Q: The target is a DUF4352 domain-containing protein from Corynebacterium, and the binder is a 91-residue minibinder. Every structure and every verdict on binding here is computed, with no experiment behind it.
Target sequence: MNFRRVWTTAAALALLVLGMQLRDVLPNAADRAAASFDYANSAPIIGDVEDVQVTVAETFNGTASNARWVVVDYQFTQDQEVLLGAEIEAAGGNLYAPENTPGNACELTYPGLRSPCTLVFEMPEDEVEAATLYFYVGNRMGPRVVVQLPETQRQSRVTREAVWL
Starting binder, the first template: MFRLNPATDENGREFVVLKHVYSSSDRERVERRIRELEAFLDELEELLEDADGYRVGKDRQRYDGSRPFHVLFAAIPKEYLKDVKELARNR

In silico complex, binder last:
């Protein structure tokens, strides 16, 4: 009934074991493991981040926060059409993800063109000082863009509206 | 129907990026929407026939799962935006 399947399974296991042994003796195989690289402001695959401005606000689109709204505006020149993620790392190591907002235009970019973008974070105001903004490919494999946040501006209310055709 | 974002190229020429995403569990509605978007794309390309530098992106993308979806995105020179708005008004 399953003689072929048994033989096939045994062959597959033998090839796996052989491959593992060859990997151990091949020079530089383990030394060539892919690593993420950090790039200041611009990285391959991701693109270029310019003209960063950071605003701390009490309300964003009419909604108050228990902490503060941290609104990051920037100019983005997209390199490739890939899924991107972003996060802020505070100096103490806390990580903050951007909020999903209706006015976020960063998904509306075209490779090779420079567009305005906005990310919004909910985080304690005192953690924004000396914080770092990272952009990464969605599977977290590959390069990262590293952005040092400039001095914050303060506004009581911030809105970002989606524009429709 | 379409979200917009301004854009510029390396020489400072102004564009508008437009994007439309449509998804439905009703296959017939998706297929009808695809045909409407393809007709719109044909009219857009005809409108922009003499436009230098316009770009039209992928107009179809399949995501995993049982729901087909359709994505149209384009970067058009800003000077054509009024004409594109008129074209889209009848959709």
């Amino acid at each position: 009934m399953n003689f072929r399947r048994v033989w096939t399974t045994a062959a597959a296991l033998a090839l796996l074991v052989l491959g593992m042994q060859l990997r151990d003796v091949l020079p530089n195989a383990a030394d060539r493991a892919a690593a993420s690289f950090d790039y200041a402001n611009s990285a391959p695959i991701i693109g270029d981040v310019e003209d960063v401005q950071v605003t701390v606000a009490e309300t964003f689109n009419g909604t108050a926060s228990n902490a503060r709204w941290v609104v990051v505006d920037y100019q983005f020149t997209q390199d490739q059409e890939v899924l991107l993620g972003a996060e802020i790392e505070a100096a103490g190591g806390n990580l903050y993800a951007p909020e999903n907002t209706p006015g976020n235009a960063c998904e509306l970019t075209y490779p090779g063109l420079r567009s305005p973008c906005t990310l919004v974070f909910e985080m304690p105001e005192d953690e924004v000082e000396a914080a770092t903004l990272y952009f990464y490919v969605g599977n977290r494999m590959g390069p990262r863009v590293v952005v040092q946040l400039p001095e914050t501006q303060r506004q009581s209310r911030v809105t970002r509206e989606a524009v429709w055709l | 129907m379409f979200r917009l974002n301004p854009a510029t190229d390396e020489n400072g020429r102004e564009f508008v990026v437009l994007k439309h995403v449509y998804s439905s569990s009703d296959r017939e509605r998706v297929e009808r929407r695809i045909r409407e978007l393809e007709a719109f794309l044909d009219e857009l390309e005809e409108l922009l026939e003499d436009a230098d530098g316009y770009r039209v992106g992928k107009d179809r993308q399949r995501y995993d799962g049982s729901r087909p979806f359709h994505v149209l995105f384009a970067a058009i020179p800003k000077e054509y935006l009024k004409d594109v708005k008129e074209l889209a008004r009848n959709r």
Trial 1 is Lys19Arg, on the binder's strand 2. Lys19's side chain hydrogen-bonds to the backbone of the target's Glu107 and lies against the target's Leu108. Beneficial, detrimental or neutral?

A: Neutral, by prediction, so the template stays as it was. Arg19 still covers Leu108 and now forms a salt bridge with Glu107 in place of the hydrogen bond. Both side chains are long and positively charged, which probably explains why they are interchangeable beside an acidic residue.

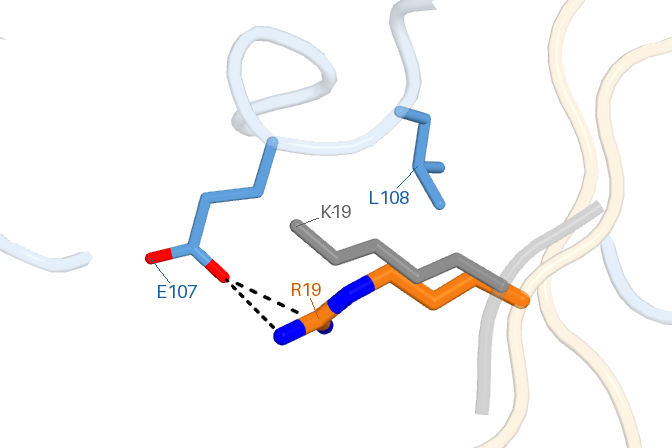
Lys19Arg with the target's Glu107 and Leu108, the old binder laid onto the new pose; old side chain gray, new one orange, target residues blue. In every panel, a dashed line is a polar contact in that particular model; some don't hold up in repeat predictions, and the text doesn't count them.

Q: Trial 2 is Gly57Ile, on strand 3. Gly57 only grazes the target's Tyr110. Does the mutation weaken binding?

A: No, it is predicted to strengthen it, and the mutant becomes the template. Ile57 lies against the target's Tyr110 and Pro111. Glycine has no side chain to offer, so the likely gain is apolar surface laid over an aromatic ring and a proline.

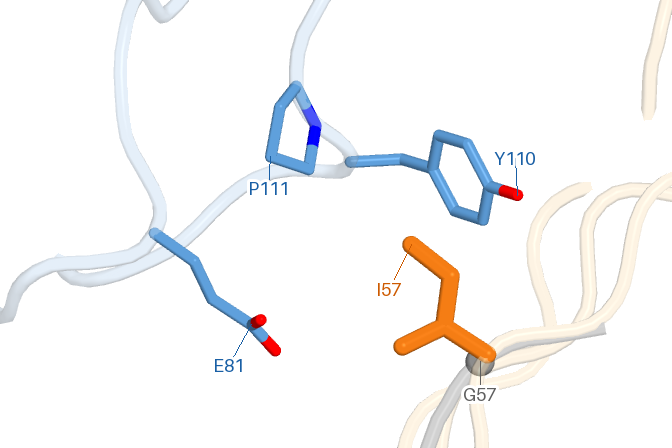
Gly57Ile, with the target's Glu81, Tyr110 and Pro111.

Q: Trial 3 pairs Ile57Leu with Lys85Glu. Ile57 covers the target's Tyr110 and Pro111; Lys85, on helix 2, rests against the target's Leu165. True or false: the pair would boost the binder's affinity for the target.

A: False; predicted affinity goes down, and the template stays. Leu57 keeps Tyr110 but loses Pro111, while Glu85 still reaches Leu165. The binder's Arg3 also loses a hydrogen bond to the backbone of the target's Asn104. The smaller contact at 57 may contribute, but the charge reversal at 85 came with it, so neither can be blamed alone.

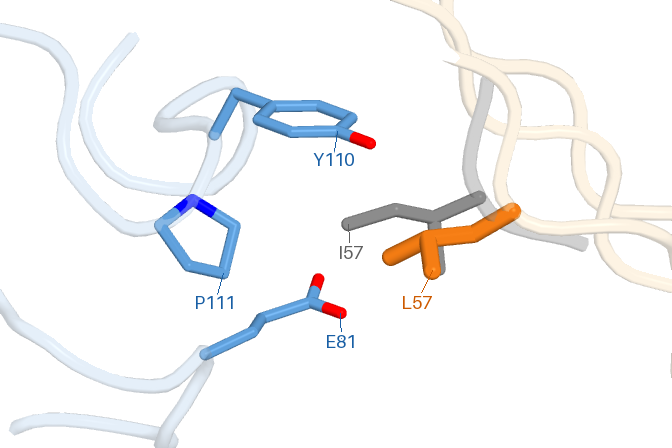
Ile57Leu, with the target's Glu81, Tyr110 and Pro111.

Q: Trial 4 is Ala88Gly, on helix 2, where Ala88 touches the target's Leu165. I'd be obliged to know whether it improves affinity.

A: No, predicted affinity holds steady, and the template is unchanged. Gly88 makes no lasting contact with the target. Alanine's side chain is a single methyl group, so there was probably little to lose.

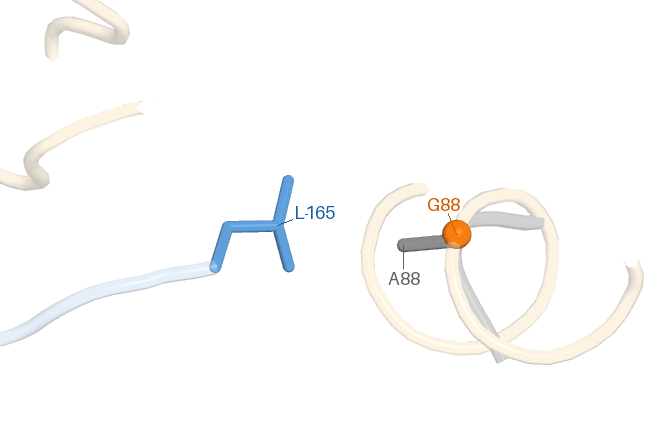
Ala88Gly, with the target's Leu165.

Q: Trial 5 makes four changes: Arg62His, Phe69Met, Phe73Ile and Ala75Met. Arg62, in a loop, has a salt bridge with the target's Glu81. The other three are on strand 4: Phe69 meets the target's Leu83, Phe73 covers Leu108, Thr109 and Tyr110, and Ala75 sits on Tyr110. Does the set make this binder stickier to the target?

A: No, much less sticky, according to the model, and the template stays. His62, Met69 and Ile73 all lose their target contacts, and Met75 moves from Tyr110 to the target's Leu113. The binder's Phe15 and Val17 lose their contacts too. Losing a charge pair and two aromatic contacts together is a plausible cause, though the shares can't be separated.

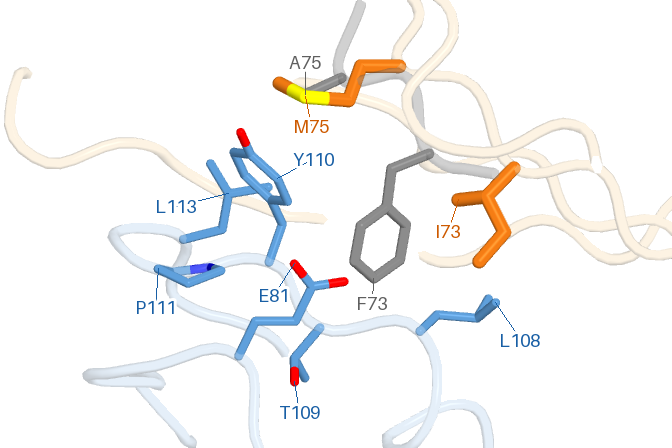
Phe73Ile and Ala75Met, with the target's Glu81, Leu108, Thr109, Tyr110, Pro111 and Leu113.

Q: Trial 6 combines Phe15His, Leu18Val and Lys19Ala on strand 2 with Arg55Val on strand 3. Phe15 touches the target's Leu113, Leu18 its Leu165, and Arg55 its Tyr110. Lys19 now hydrogen-bonds to the backbone of the target's Ala105 and Leu108. Which label fits: beneficial, detrimental or neutral?

A: Detrimental, the prediction says; the template stays. His15 and Val55 contact nothing on the target, and Val18 and Ala19 make only glancing contact. Alanine at 19 can supply neither the charge nor the hydrogen bonds of lysine, a likely part of the loss, but four changes came at once.

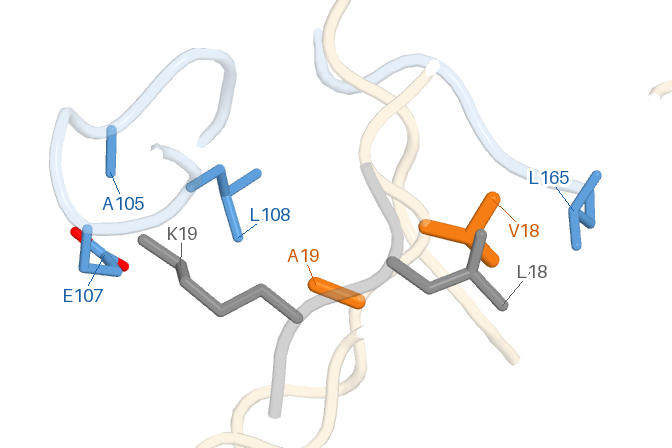
Lys19Ala and Leu18Val, with the target's Ala105, Glu107, Leu108 and Leu165.

Q: Trial 7 brings Val21Ile on strand 2, Tyr63Asp and Asp64Pro in a loop, and Phe73Met on strand 4. Val21 skims the target's Leu108, Tyr63 touches nothing there, Asp64 rests against Leu83, and Phe73 covers Leu108, Thr109 and Tyr110. Does this set weaken binding?

A: No, binding is predicted to get stronger, and this design is the new template. Ile21 now sits firmly against the target's Glu107 and Leu108, and Met73 keeps all three of Phe73's contacts. Asp63 still touches nothing, Pro64 gives up Leu83, and Arg3 loses its hydrogen bond to Asn104's backbone. The larger apolar side chain at 21 is a reasonable source of the gain, though it isn't isolated.

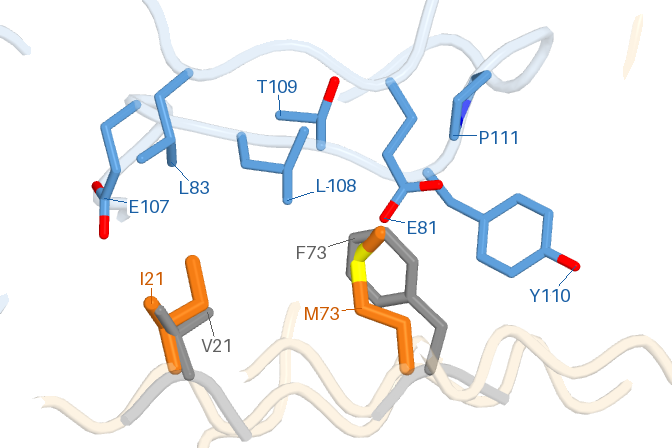
Phe73Met and Val21Ile, with the target's Glu81, Leu83, Glu107, Leu108, Thr109, Tyr110 and Pro111.

Q: Trial 8 is Leu4Phe with Ile57Val. Leu4, on strand 1, pairs backbone to backbone with the target's Val163, and its side chain covers Val163, Trp164 and Leu165. Ile57 rests on Tyr110. True or false: affinity rises.

A: False; affinity is predicted to fall, and the template stays. Phe4 keeps only Leu165 and loses the backbone pairing, and Val57 no longer reaches the target. Binder residues Phe2, Leu18 and Phe40 also lose contacts with Leu165. Phenylalanine's bulk may fit poorly at 4, and valine may be too short at 57, but the two were not tried apart.

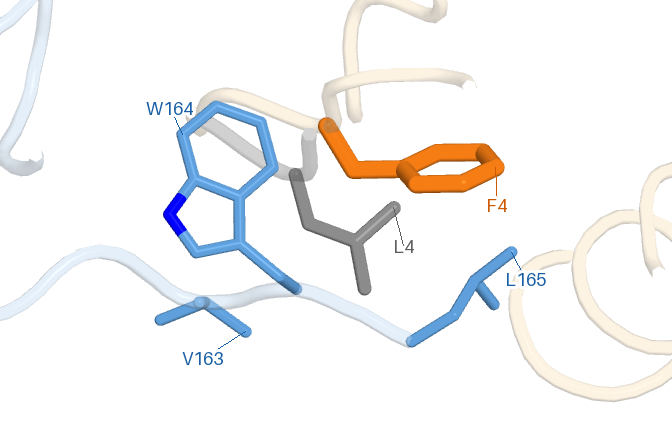
Leu4Phe, with the target's Val163, Trp164 and Leu165.

Q: Trial 9 joins Leu4Gln and Pro6Ala on strand 1 with Lys85Thr and Ala88Val on helix 2. Leu4 has the contacts just described, Pro6 lies on the target's Pro116, Lys85 brushes Leu165, and Ala88 rests against it. Could you tell me whether affinity improves?

A: No, predicted affinity drops, and the template is kept. Gln4 holds the backbone pairing and adds a side-chain hydrogen bond to Trp164's backbone, but no longer covers Trp164 or Leu165. Ala6, Thr85 and Val88 all keep contact with the target. Lys19 loses its hydrogen bonds, while Arg3 gains a salt bridge with Glu107. A polar side chain over an apolar patch is one probable cost among four changes.

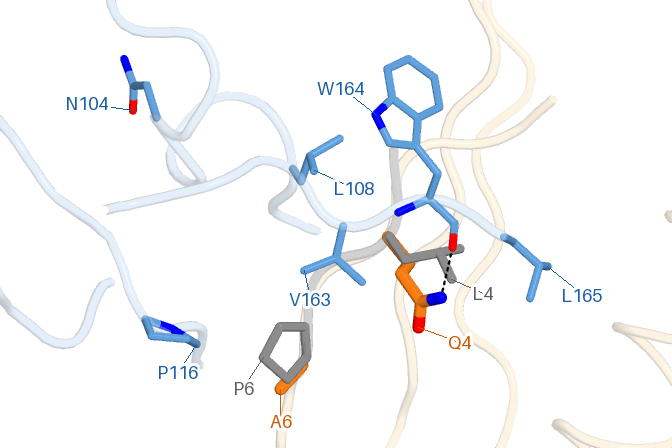
Leu4Gln and Pro6Ala, with the target's Asn104, Leu108, Pro116, Val163, Trp164 and Leu165.

Q: Trial 10 is Leu4Thr with Ala7Thr, both on strand 1. Leu4 covers Val163, Trp164 and Leu165 as before, and Ala7 sits on the target's Leu113. Is this binder stickier?

A: No, far less sticky by prediction, so the template stays. Thr4 keeps the backbone pairing and adds a side-chain hydrogen bond to Val163's backbone, yet covers only Leu165. Thr7 touches Leu113 and Ser115. The binder's Pro6 and Phe40 lose their contacts. Threonine is smaller and more polar than leucine, which probably hurts at 4, though Ala7Thr may share the blame.

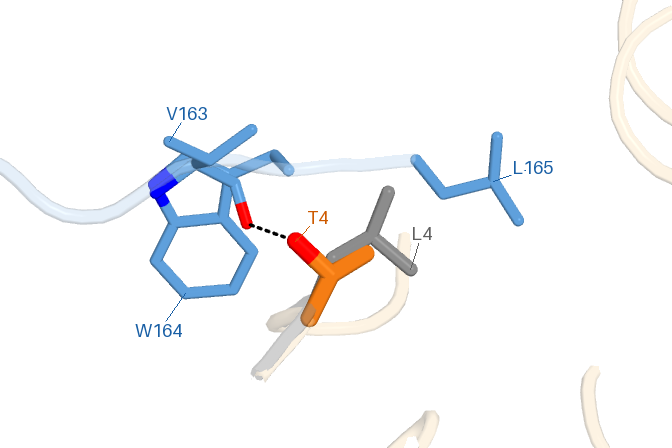
Leu4Thr, with the target's Val163, Trp164 and Leu165.

Q: Trial 11 is Met1Trp with Lys19Trp. Met1, in the leading loop, lies against the target's Trp164; Lys19 hydrogen-bonds to the backbone of Ala105 and Leu108. Beneficial, detrimental or neutral?

A: Detrimental, as modelled, and the template stands. Trp1 only skims Trp164 and Leu165, and Trp19 has just light contact with Ala105, Glu107 and Leu108. Tryptophan carries no charge to set against Glu107, a likely drawback at 19, but the change at 1 is not separated from it.

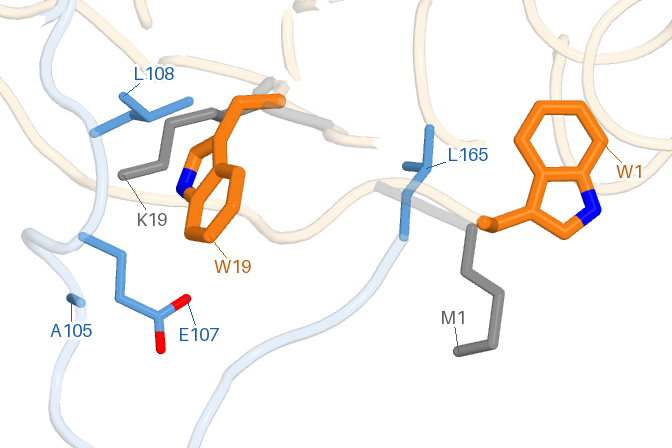
Lys19Trp and Met1Trp, with the target's Ala105, Glu107, Leu108 and Leu165, the old binder laid onto the new pose.

Q: Trial 12 has Met1Leu, Thr8Gln, Lys19Trp and Ala75Trp. Met1 and Lys19 have the contacts just given, Thr8 pairs backbone to backbone with the target's Arg114, and Ala75 rests on Tyr110. Does the set weaken binding?

A: Yes, severely, by prediction, and the template stays. Leu1 makes only light contact, and Gln8 keeps its pairing. Trp19 covers Ala105 and hydrogen-bonds to Tyr110, while Trp75 spreads over Tyr110, Pro111 and Leu113. Meanwhile Phe15, Arg55 and Met73 lose contacts. The bulk of Trp75 may crowd out these neighbors, but the set doesn't prove it.

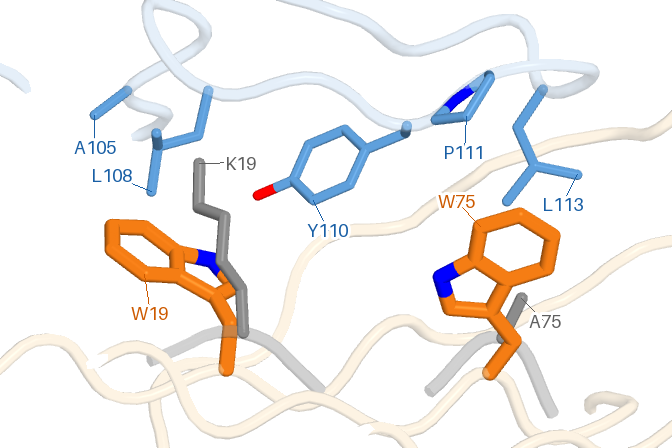
Ala75Trp and Lys19Trp, with the target's Ala105, Leu108, Tyr110, Pro111 and Leu113.

Q: Trial 13 is Ser23Phe alone, on strand 2, where Ser23 touches nothing on the target. True or false: it would boost affinity.

A: False; affinity is predicted to stay level, and the template doesn't change. Phe23 does reach the target's Leu83, an apolar match, but the contacts don't show why this earns nothing.

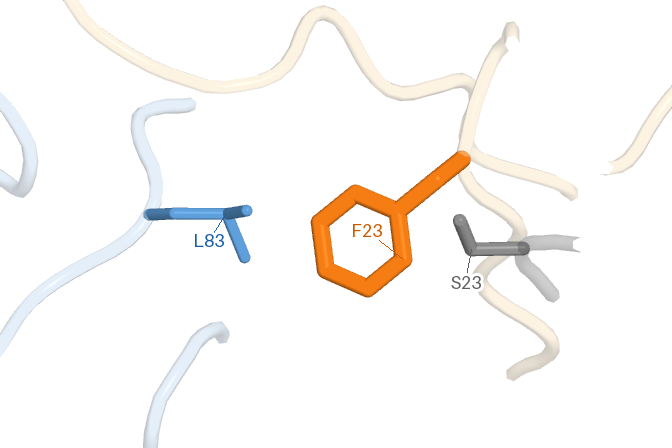
Ser23Phe, with the target's Leu83.

Q: Trial 14 is Leu4Phe, Phe40Leu, Val56Ile and Lys85Glu. Leu4 covers Val163, Trp164 and Leu165; Phe40, on helix 1, sits on Leu165; Val56, on strand 3, makes a backbone hydrogen bond to Tyr110; Lys85 brushes Leu165. Does affinity improve?

A: No, it is expected to drop, and the template stays. Phe4 keeps the backbone pairing this time, but covers only Val163. Leu40 loses Leu165, Ile56 only grazes Tyr110, and Glu85 touches as lightly as Lys85 did. Reduced apolar cover around Leu165 is a fair suspect, with no single culprit shown.

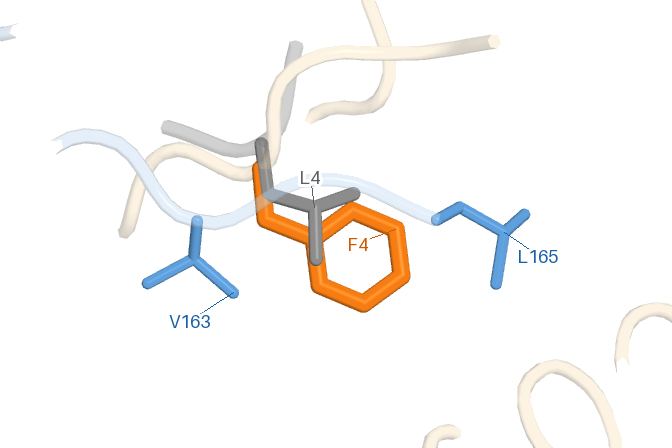
Leu4Phe, with the target's Val163 and Leu165, the old binder laid onto the new pose.

Q: Trial 15 is Arg3Lys, Val17Ala, Ile21Trp and Arg55Leu. Arg3, on strand 1, hydrogen-bonds to Gly103's backbone and lies against Ala105 and Trp164. Val17 and Arg55 both rest on Tyr110, and Ile21 sits on Glu107 and Leu108. Is the result stickier?

A: No, much less sticky in the prediction, and the template stays. Lys3 does well on paper, keeping Ala105 and Trp164 and gaining a salt bridge with Glu107. But Ala17 and Trp21 lose the target, Leu55 hardly meets Tyr110, and the whole binder shifts. Trp21 may simply be too large for its place, though the four changes can't be told apart.

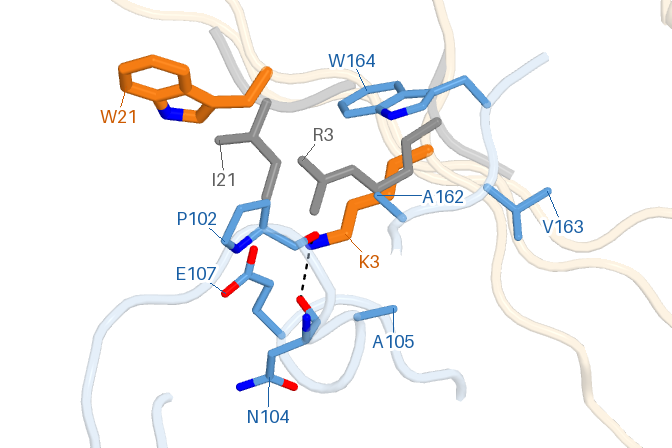
Arg3Lys and Ile21Trp, with the target's Pro102, Asn104, Ala105, Glu107, Ala162, Val163 and Trp164, the old binder laid onto the new pose.

Q: Trial 16 is Arg55Lys with Ala75Leu. Both old residues rest on Tyr110. Which label: beneficial, detrimental or neutral?

A: Neutral, by prediction, so the template is unchanged. Lys55 still covers Tyr110, and Leu75 covers Tyr110 and Leu113. Val17 and Met73 each lose a contact, while Arg3, Asn5 and Pro6 gain hydrogen bonds. Lysine keeps arginine's positive charge and much of its length, which may be why 55 tolerates it.

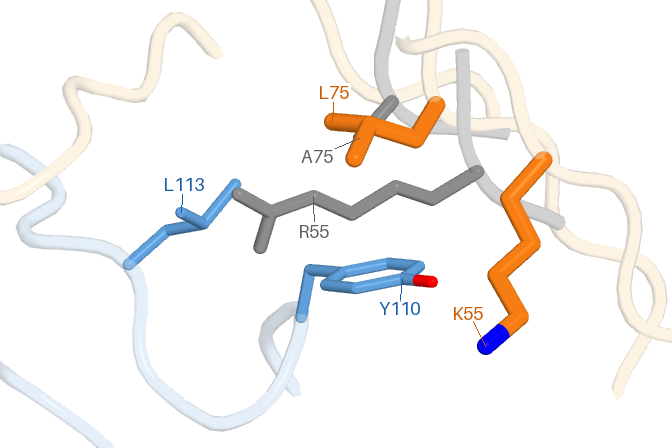
Ala75Leu and Arg55Lys, with the target's Tyr110 and Leu113.

Q: Trial 17 is Phe15Met, on strand 2, where Phe15 touches Leu113. Does it weaken binding?

A: No, predicted binding looks unaffected, and the template stays. Met15 makes no lasting contact with the target, though Lys85 settles against Leu165. The Phe15 contact apparently carries little weight.

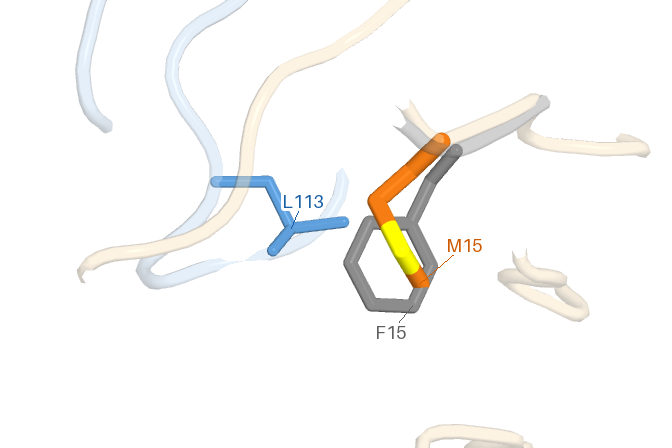
Phe15Met, with the target's Leu113.

Q: Trial 18 is Ser23Phe again, now with Val56Thr. Ser23 touches nothing on the target, and Val56 makes a backbone hydrogen bond to Tyr110. True or false: the pair would boost affinity.

A: True, affinity is predicted to go up, and this becomes the template. Phe23 covers Leu83, while Thr56 merely grazes Tyr110. Elsewhere Lys19 gains a salt bridge with Glu107, and Pro64 a backbone hydrogen bond to the target's Asn139. Ser23Phe alone was neutral on the same template, so the gain depends on Val56Thr, alone or in combination. The contacts at 56 don't explain why.

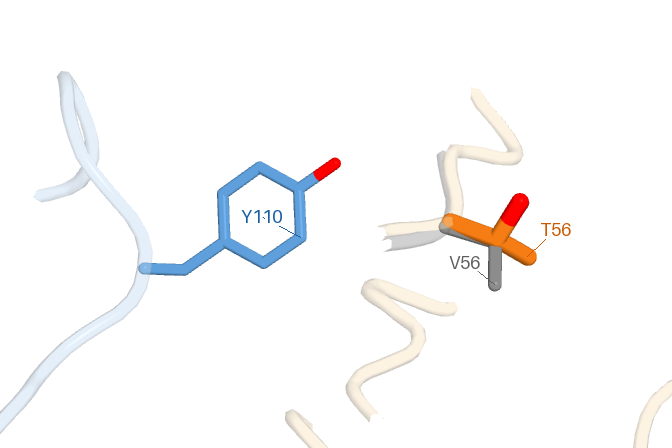
Val56Thr, with the target's Tyr110.

Q: Which design is best overall?

A: The one from trial 18, predicted to be far better than the start. It carries Val21Ile, Ser23Phe, Val56Thr, Gly57Ile, Tyr63Asp, Asp64Pro and Phe73Met.
Final binder: MFRLNPATDENGREFVVLKHIYFSSDRERVERRIRELEAFLDELEELLEDADGYRTIKDRQRDPGSRPFHVLMAAIPKEYLKDVKELARNR

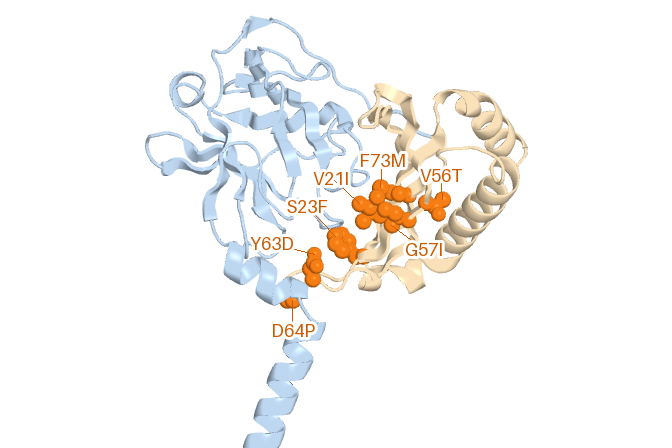
The whole final complex, target pale blue and binder pale orange, with side chains that differ from the start as orange spheres.

Q: So what does this target want from a binder?

A: The predictions favor an apolar strand edge at the target's Val163, Trp164 and Leu165. Leu4 serves it best so far: phenylalanine, glutamine and threonine all sit in losing sets, though never alone. Phe40 adds cover on Leu165.

Around Tyr110, the clearest lesson is Ile57, which beat glycine on its own; leucine and valine there appear only in losing pairs. Met73 and Ile21 belong to a winning set, whereas Ile73 and Trp21 belong to losing ones. Position 55 seems to want a long, positive side chain, since lysine is tolerated and valine and leucine come with losses. At 75, alanine or leucine is acceptable, while methionine and tryptophan come with losses.

Beside Glu107, position 19 wants a positive charge: lysine and arginine rank alike, and alanine and tryptophan appear only in losing sets. Near Glu81, Arg62 offers a matching charge, and the best design still has Asp59 close by, a like charge worth questioning. Phe23 is harmless alone and useful alongside Thr56.

Positions 15 and 88 look forgiving, since Phe15Met and Ala88Gly each change nothing. What to avoid, with the doubt that comes from grouped changes, is polar or poorly fitting side chains at 4, tryptophan at 19, 21 or 75, and glutamate at 85, which appears in two losing sets.